Scientist: A phenylalanine on a helix lies at the heart of this site on FliJ, a bacterial flagellar protein. The binder is a nanobody.

The target sequence is: MFFKETRREIHKALIRDREENVRFNEMIIESYQKMEKLYRSYPGRAEREKADEYRKMVSQWKSNLASARGRLAQAKREYDEMYRDKQSLPLIQSGIFEET

The starting nanobody is: QVQLVETGGGLVQAGGSLRLSCVASGGSFYINFMGWFRQAPGKERDFVAGIANPGGFTYYQDSVKGRFTISRDNAKNTVYLQMNSLKPEDTAVYYCKAFLQKSPFDFEVSSVWGRGTLVTVSS

Computed backbone of the complex, before any changes:
Amino acid sequence: MFFKETRREIHKALIRDREENVRFNEMIIESYQKMEKLYRSYPGRAEREKADEYRKMVSQWKSNLASARGRLAQAKREYDEMYRDKQSLPLIQSGIFEET
Amino acid sequence: QVQLVETGGGLVQAGGSLRLSCVASGGSFYINFMGWFRQAPGKERDFVAGIANPGGFTYYQDSVKGRFTISRDNAKNTVYLQMNSLKPEDTAVYYCKAFLQKSPFDFEVSSVWGRGTLVTVSS
């Protein structure tokens, strides 16, 4: 009882950590998007060049976001596979398939 | 290796104020985000407030908006959390978290947690 629930809670904590990382990436992207919008609102070549730099950072951080979302999805799949409704696993191991 | 050290926690009466500090040290890193999380006994860790690079845009949990203010000093790699109008439900261990890169051109991101600082708000 105690060890099984502790391991499951550790895996839930991993999922929460992955969710936090996704949210962090979304906040960073939003910050770069706001900076691009701000600099693009100003006249001048230097300001447009800075806005273009911020746009490039958005693109690069979107790749980080995709990776963070992938890690979250993987953690959720591993949790489901490891801690699926255990009622199905005992039925599979009962040897029902040996008759066919 | 980067370390985060929180200071400023303690015991305070409801309605009072505290100022938390989180100092990042231990190398040359680009810090994308620094923020505060808190965990009350028996509860999950909650986001409280954060400040992002570039631009210093701030983010707050709804329950602390108007009472808490996050700020930073980039020269010192430090963020501050000014907590005003404290309530007993703000009692928690407050953790600092940072997301960082080795350089602005390296998009491999790592994160680090501080050890936490206890804030107790008594009635």

How do they meet?

Colleague: All structures and outcomes here are computed predictions, with no binding measured. Numbering is sequential along each chain, not by antibody convention. That phenylalanine, target F24, is surrounded by binder N32, F33, F99 and V109. CDR2 lies along the helix from target M27 to M35, CDR3 reaches target W61, and binder E44, R45 and K97 form salt bridges with a charged patch.

Scientist: What does Y to M at binder position 59 do?

Colleague: This CDR2 tyrosine rests against target M27 and E30, hydrogen bonding to S31 and the M27 backbone. The edit is predicted to be deleterious relative to the parent, meaning the best design so far. No reliable pose emerges, but a flexible chain may cover this surface less well than a ring.

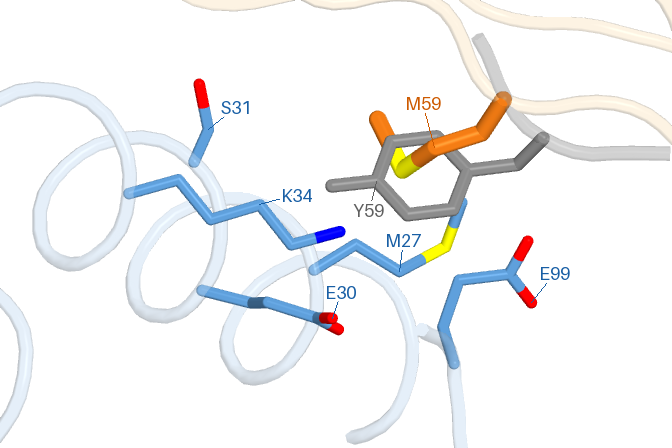
Y to M at position 59, with the old side chain gray, the new one orange, and target M27, E30, S31, K34 and E99 blue. Dashes in these pictures mark polar contacts in a single prediction; the description keeps to bonds found in a majority of the models.

Scientist: And G to P at position 55, with K to R at position 97?

Colleague: G55 in CDR2 grazes target M35, while K97 in CDR3 forms salt bridges with target D17 and E20. The candidate comes out behind in the prediction. Its placement is uncertain, and either a stiffened loop or the bulkier charged group could be responsible.

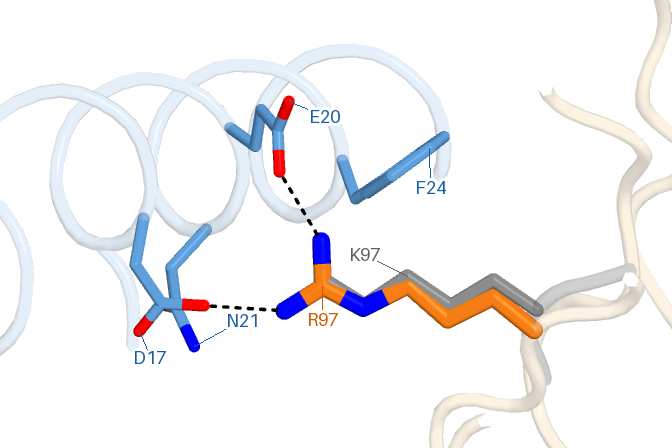
K to R at position 97, beside target D17, E20, N21 and F24.

Scientist: What about Y to L at position 59 plus F to L at position 99?

Colleague: Y59 meets target M27, E30 and S31, and F99 in CDR3 leans on target F24. The predicted loss is large, leaving no dependable pose. Leucines may be poor substitutes for flat rings, though the two effects cannot be separated.

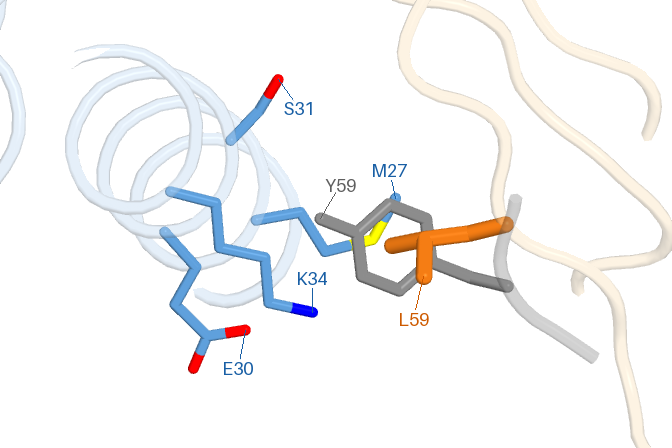
Y to L at position 59, near target M27, E30, S31 and K34.

Scientist: Take F to L at position 33 with P to Y at position 54.

Colleague: F33 in CDR1 covers target F24 and M27, and P54 in CDR2 nestles against target Y32, M35 and Y54. The modelled interaction gets much weaker, and the pose is unresolved. Lost aromatic packing, crowding by the tyrosine, or both might explain it.

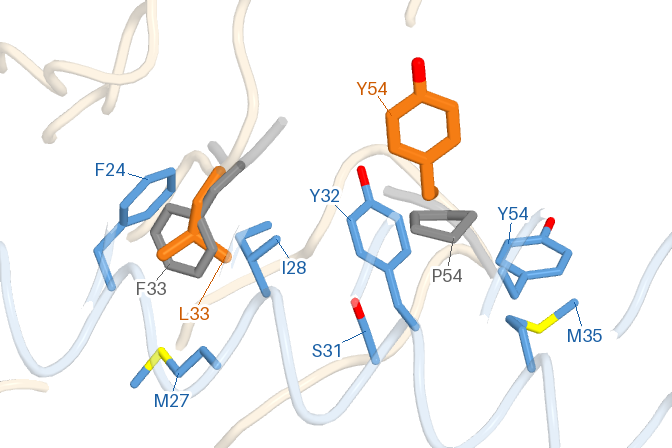
F to L at position 33 and P to Y at position 54, with target F24, M27, Y32, M35 and Y54.

Scientist: How does F to N at position 107 fare?

Colleague: This CDR3 ring lies across target M57, Q60 and W61. The edit is predicted to be neutral, so the parent stays. Asparagine only brushes target Q60, but binder F37 and F47 now reach target F24 as N32 leaves it, which may compensate.

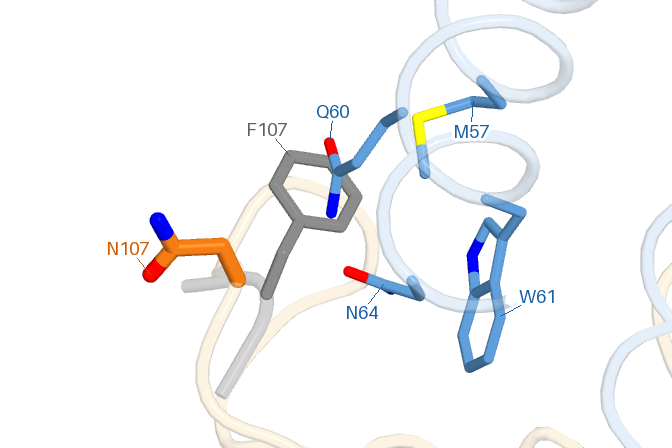
F to N at position 107, facing target M57, Q60, W61 and N64.

Scientist: What about Y to F at position 59 with V to I at position 109?

Colleague: Y59 hydrogen bonds to target M27 and S31 besides its ring contacts, and V109 in CDR3 touches target F24 and W61. The pair is predicted to boost binding, and this candidate becomes the parent. F59 still meets target M27 and E30 without the hydrogen bonds, I109 keeps valine's partners, and binder N32 leaves target W61. Perhaps the hydroxyl is dispensable, or isoleucine fills the space better; this candidate cannot tell us which.

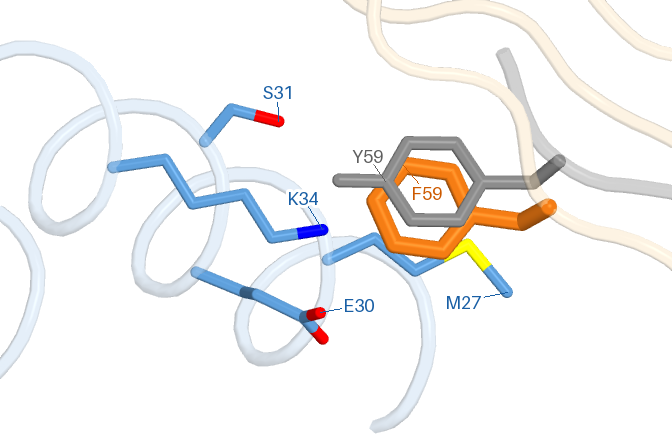
Y to F at position 59, alongside target M27, E30, S31 and K34.

Scientist: And G to R at position 55?

Colleague: The glycine only skims target M35. Arginine comes out far behind in the prediction, without a trustworthy pose. The loop may need glycine's small size or backbone freedom.

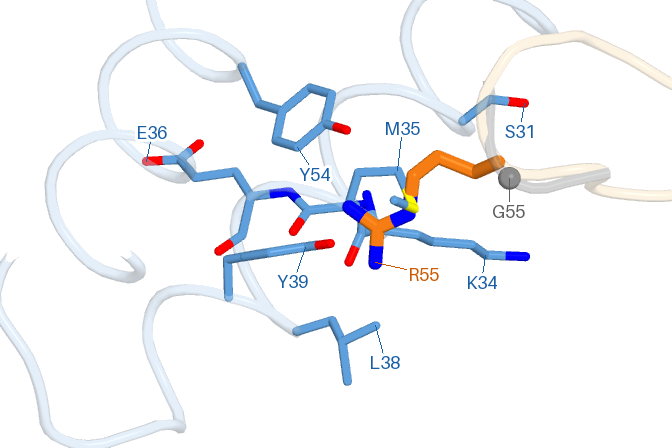
G to R at position 55, laid onto the parent's pose near target K34, M35, L38, Y39 and Y54.

Scientist: What does F to T at position 107 do?

Colleague: It removes the ring spanning target M57, Q60 and W61, and is predicted to diminish binding. Threonine hardly reaches target Q60 and N64, and binder I109 loses target F24, although N32 regains target W61. Since asparagine is tolerated in the earlier parent, the cost may reflect these neighbouring shifts as well as the missing ring.

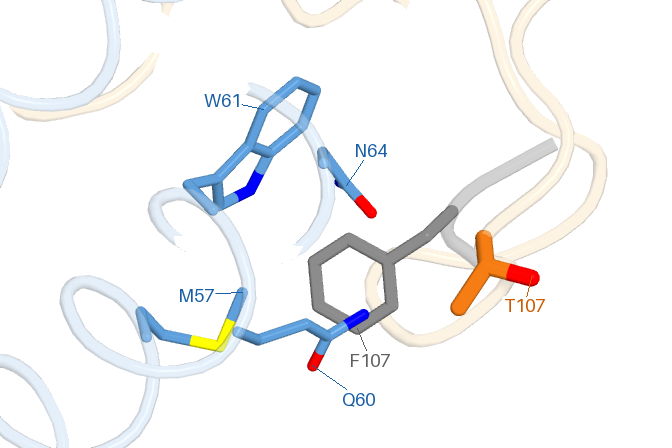
F to T at position 107, opposite target M57, Q60, W61 and N64.

Scientist: Consider N to D at position 32 with F to G at position 57.

Colleague: N32 in CDR1 touches target F24 and I28, while F57 in CDR2 covers target S31, K34 and M35. Together the edits are predicted to be strongly deleterious, and no pose is convincing. A charge beside nonpolar residues and a deleted ring are both plausible causes.

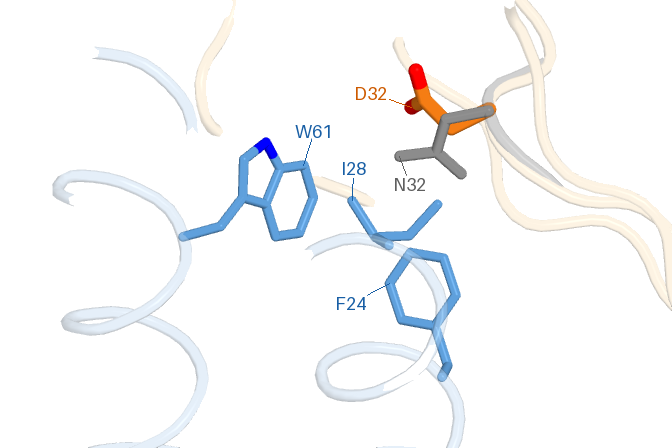
N to D at position 32, laid onto the parent's pose by target F24, I28 and W61.

Scientist: And F to A at position 57, alone?

Colleague: That trims the same ring over target S31, K34 and M35, for a large predicted loss. Alanine reaches only S31, and binder P54 trades its packing against target S31 and M35 for a backbone hydrogen bond to S31. The ring probably seats this loop on the helix.

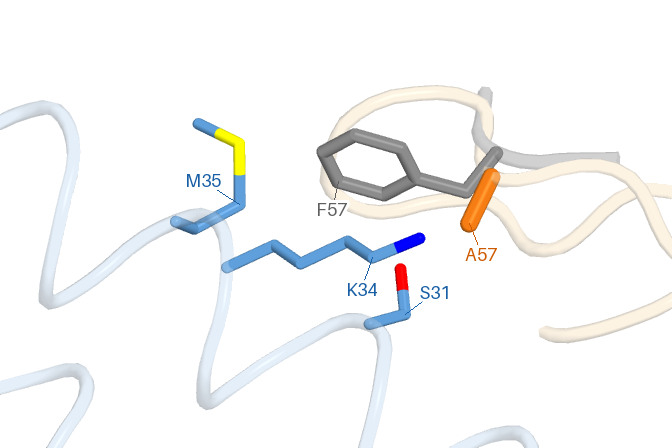
F to A at position 57, with target S31, K34 and M35.

Scientist: How about F to N at position 33?

Colleague: F33 sits against target F24 and M27. With asparagine, the modelled interaction gets far weaker. No clear pose remains, but a small polar amide probably suits this greasy patch poorly.

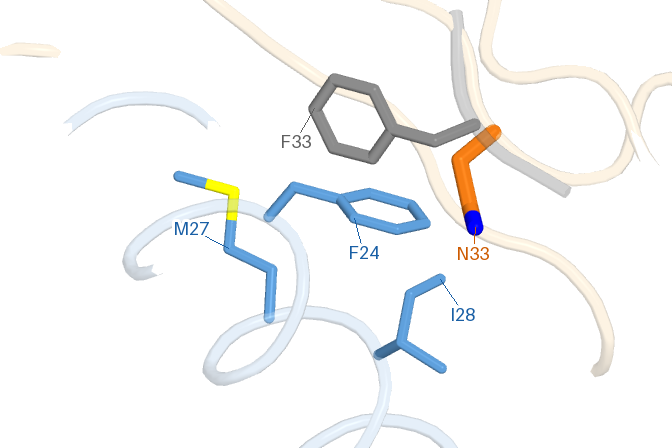
F to N at position 33, laid onto the parent's pose beside target F24, M27 and I28.

Scientist: What happens with F to Y at position 99?

Colleague: F99 presses against target F24. The edit is predicted to be beneficial and is carried forward. Tyrosine keeps that contact and adds a hydrogen bond to target N21, so its hydroxyl may suit the polar rim of the patch.

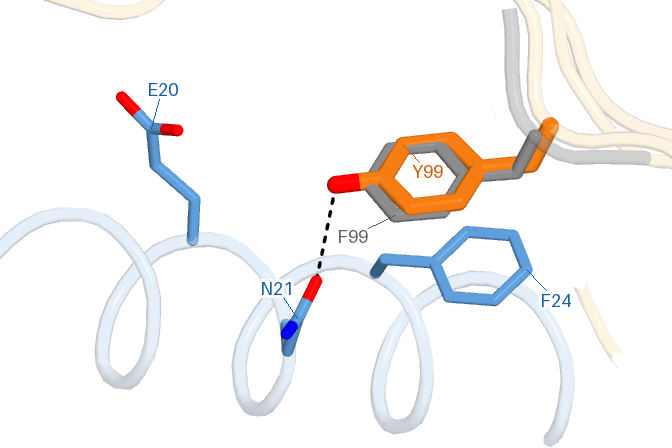
F to Y at position 99, near target E20, N21 and F24.

Scientist: And F to Y at position 59, restoring the original residue?

Colleague: F59 rests on target M27 and E30. The reversal comes out behind in the prediction. Tyrosine again hydrogen bonds to target M27 and S31, but binder Y99 loses its bond to target N21. Satisfying this hydroxyl may shift the nanobody unfavorably, so extra hydrogen bonds need not help.

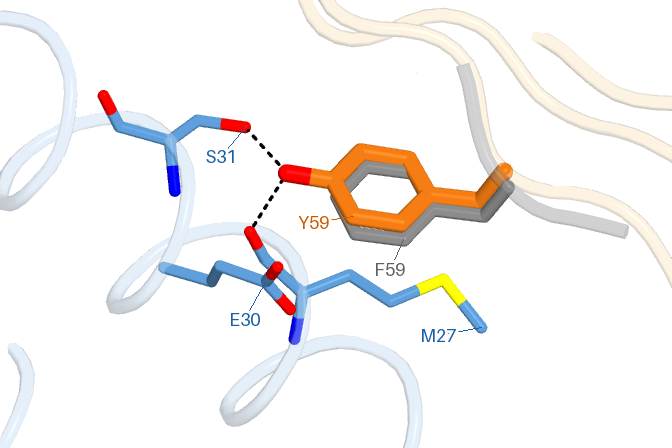
F to Y at position 59, against target M27, E30 and S31.

Scientist: What of S to N at position 28?

Colleague: This CDR1 serine has no lasting target contact. Predicted binding is essentially unchanged, and the parent is retained. Asparagine finds no steady partner either. The bond from binder Y99 to target N21 disappears, suggesting that it cannot wholly explain tyrosine's advantage.

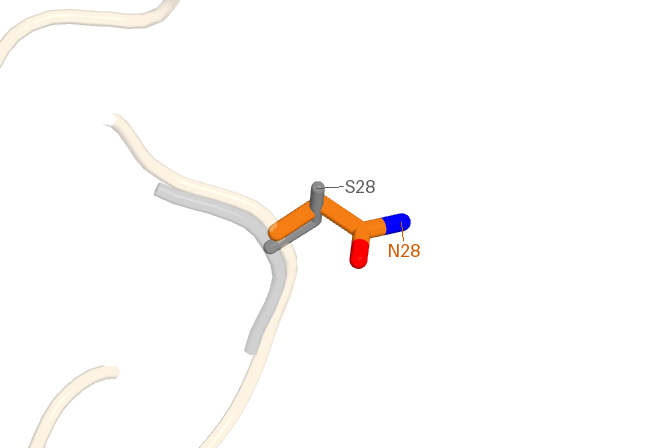
S to N at position 28, with no target residue close enough to draw.

Scientist: How does G to N at position 55 compare?

Colleague: Glycine makes only glancing contact with target M35, and replacing it brings a predicted loss. Asparagine settles against M35, and binder F107 gains a backbone hydrogen bond to target N64. Those contacts do not explain the result; loop strain might.

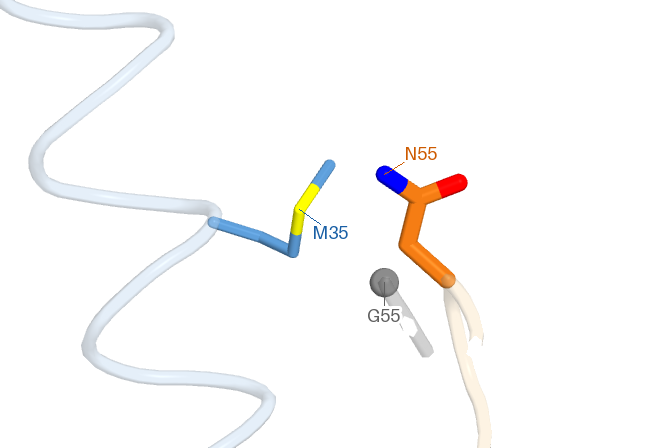
G to N at position 55, next to target M35.

Scientist: And Y to P at position 99?

Colleague: Y99 engages target F24 and N21. Proline is predicted to diminish binding sharply. It still touches F24, but the hydrogen bond goes, binder N32 loses target F24, and F107 loses target M57, while F105 picks up target Q60. Proline may distort CDR3 as well as removing aromatic surface.

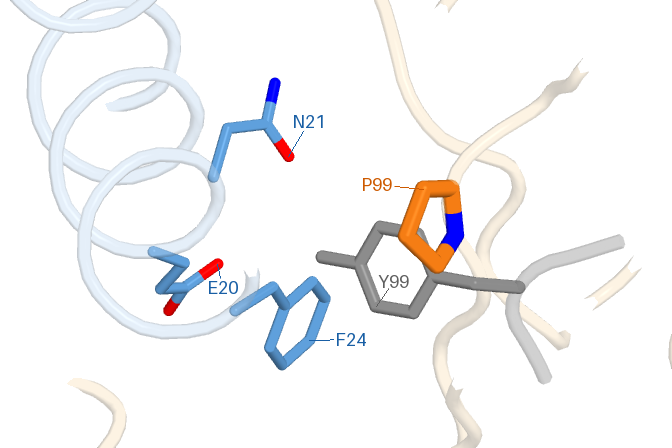
Y to P at position 99, with target E20, N21 and F24.

Scientist: What about G to Y at position 55?

Colleague: Again, the glycine scarcely meets target M35. This candidate falls far behind in the prediction. Tyrosine contacts target M35 and Y54, hydrogen bonding to the latter, but binder P54 loses target Y32. Its bulk may displace the loop.

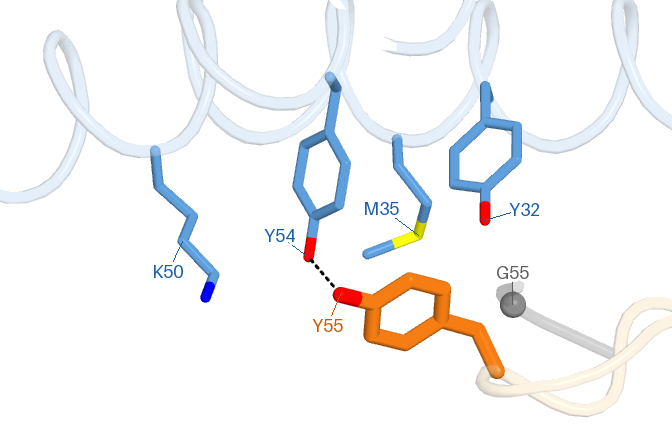
G to Y at position 55, among target Y32, M35, K50 and Y54.

Scientist: Suppose the edit is Y to I at position 99.

Colleague: The tyrosine lies on target F24 and bonds to N21. Isoleucine is predicted to be highly deleterious. It retains only the F24 contact, as proline does, suggesting that a nonpolar group is insufficient and an aromatic ring matters.

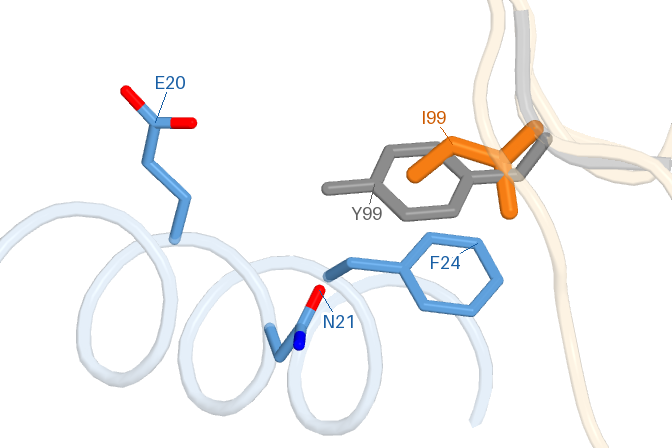
Y to I at position 99, beside target E20, N21 and F24.

Scientist: And P to V at position 54?

Colleague: In this parent, the proline touches target S31, Y32, M35 and Y54. The modelled interaction gets stronger, and valine is kept. It contacts only target S31 and Y32, while binder F107 gains a backbone hydrogen bond to target N64. The local contacts do not explain the gain, though releasing proline's constraint may let the loop settle better.

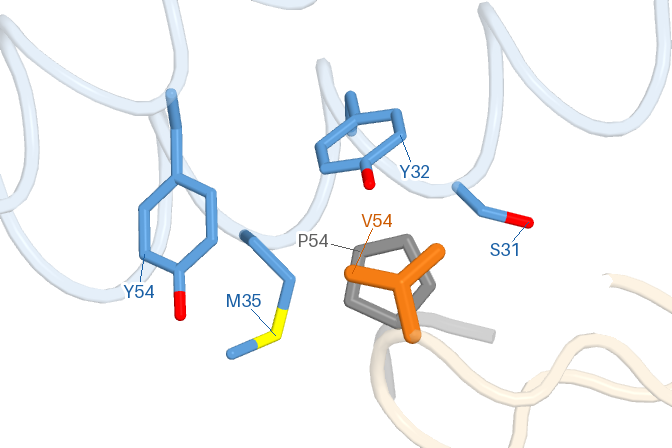
P to V at position 54, facing target S31, Y32, M35 and Y54.

Scientist: Which design is best overall?

Colleague: That candidate, carrying V54, F59, Y99 and I109, comes out far ahead of the start in the prediction, with a confidently modelled interface.

Its sequence is: QVQLVETGGGLVQAGGSLRLSCVASGGSFYINFMGWFRQAPGKERDFVAGIANVGGFTFYQDSVKGRFTISRDNAKNTVYLQMNSLKPEDTAVYYCKAYLQKSPFDFEISSVWGRGTLVTVSS

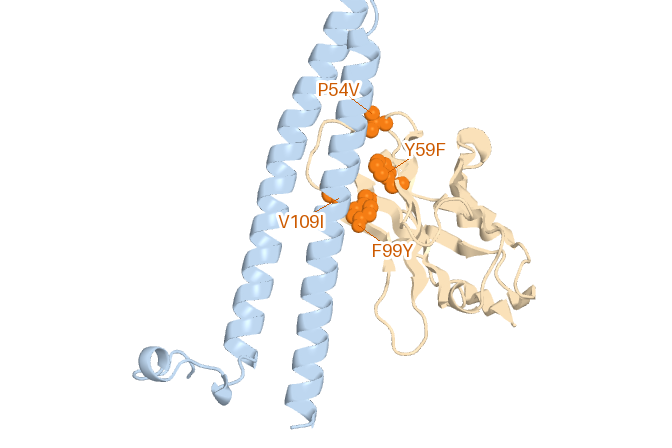
The whole final complex, with the target pale blue, the binder pale orange and side chains that differ from the start as orange spheres.

Scientist: So what does this target want from a binder?

Colleague: The predictions favor nonpolar cover over target F24, M27, I28 and W61, with aromatic rings at binder positions 33 and 99. Tyrosine does best at 99, although its bond to target N21 is absent from the final model. I109 fits here too, but its contribution is never isolated. Along the helix, the predictions favor binder F57, phenylalanine over tyrosine at 59, and valine over proline at 54.

At the charged end, the final model pairs binder E44 with target R16, and binder R45 and K97 with target E20. Binder position 28 tolerates asparagine, while 107 gives mixed results. The predictions argue against replacing glycine at 55, stripping the rings from 33, 57 or 99, and assuming that more contacts make a better design.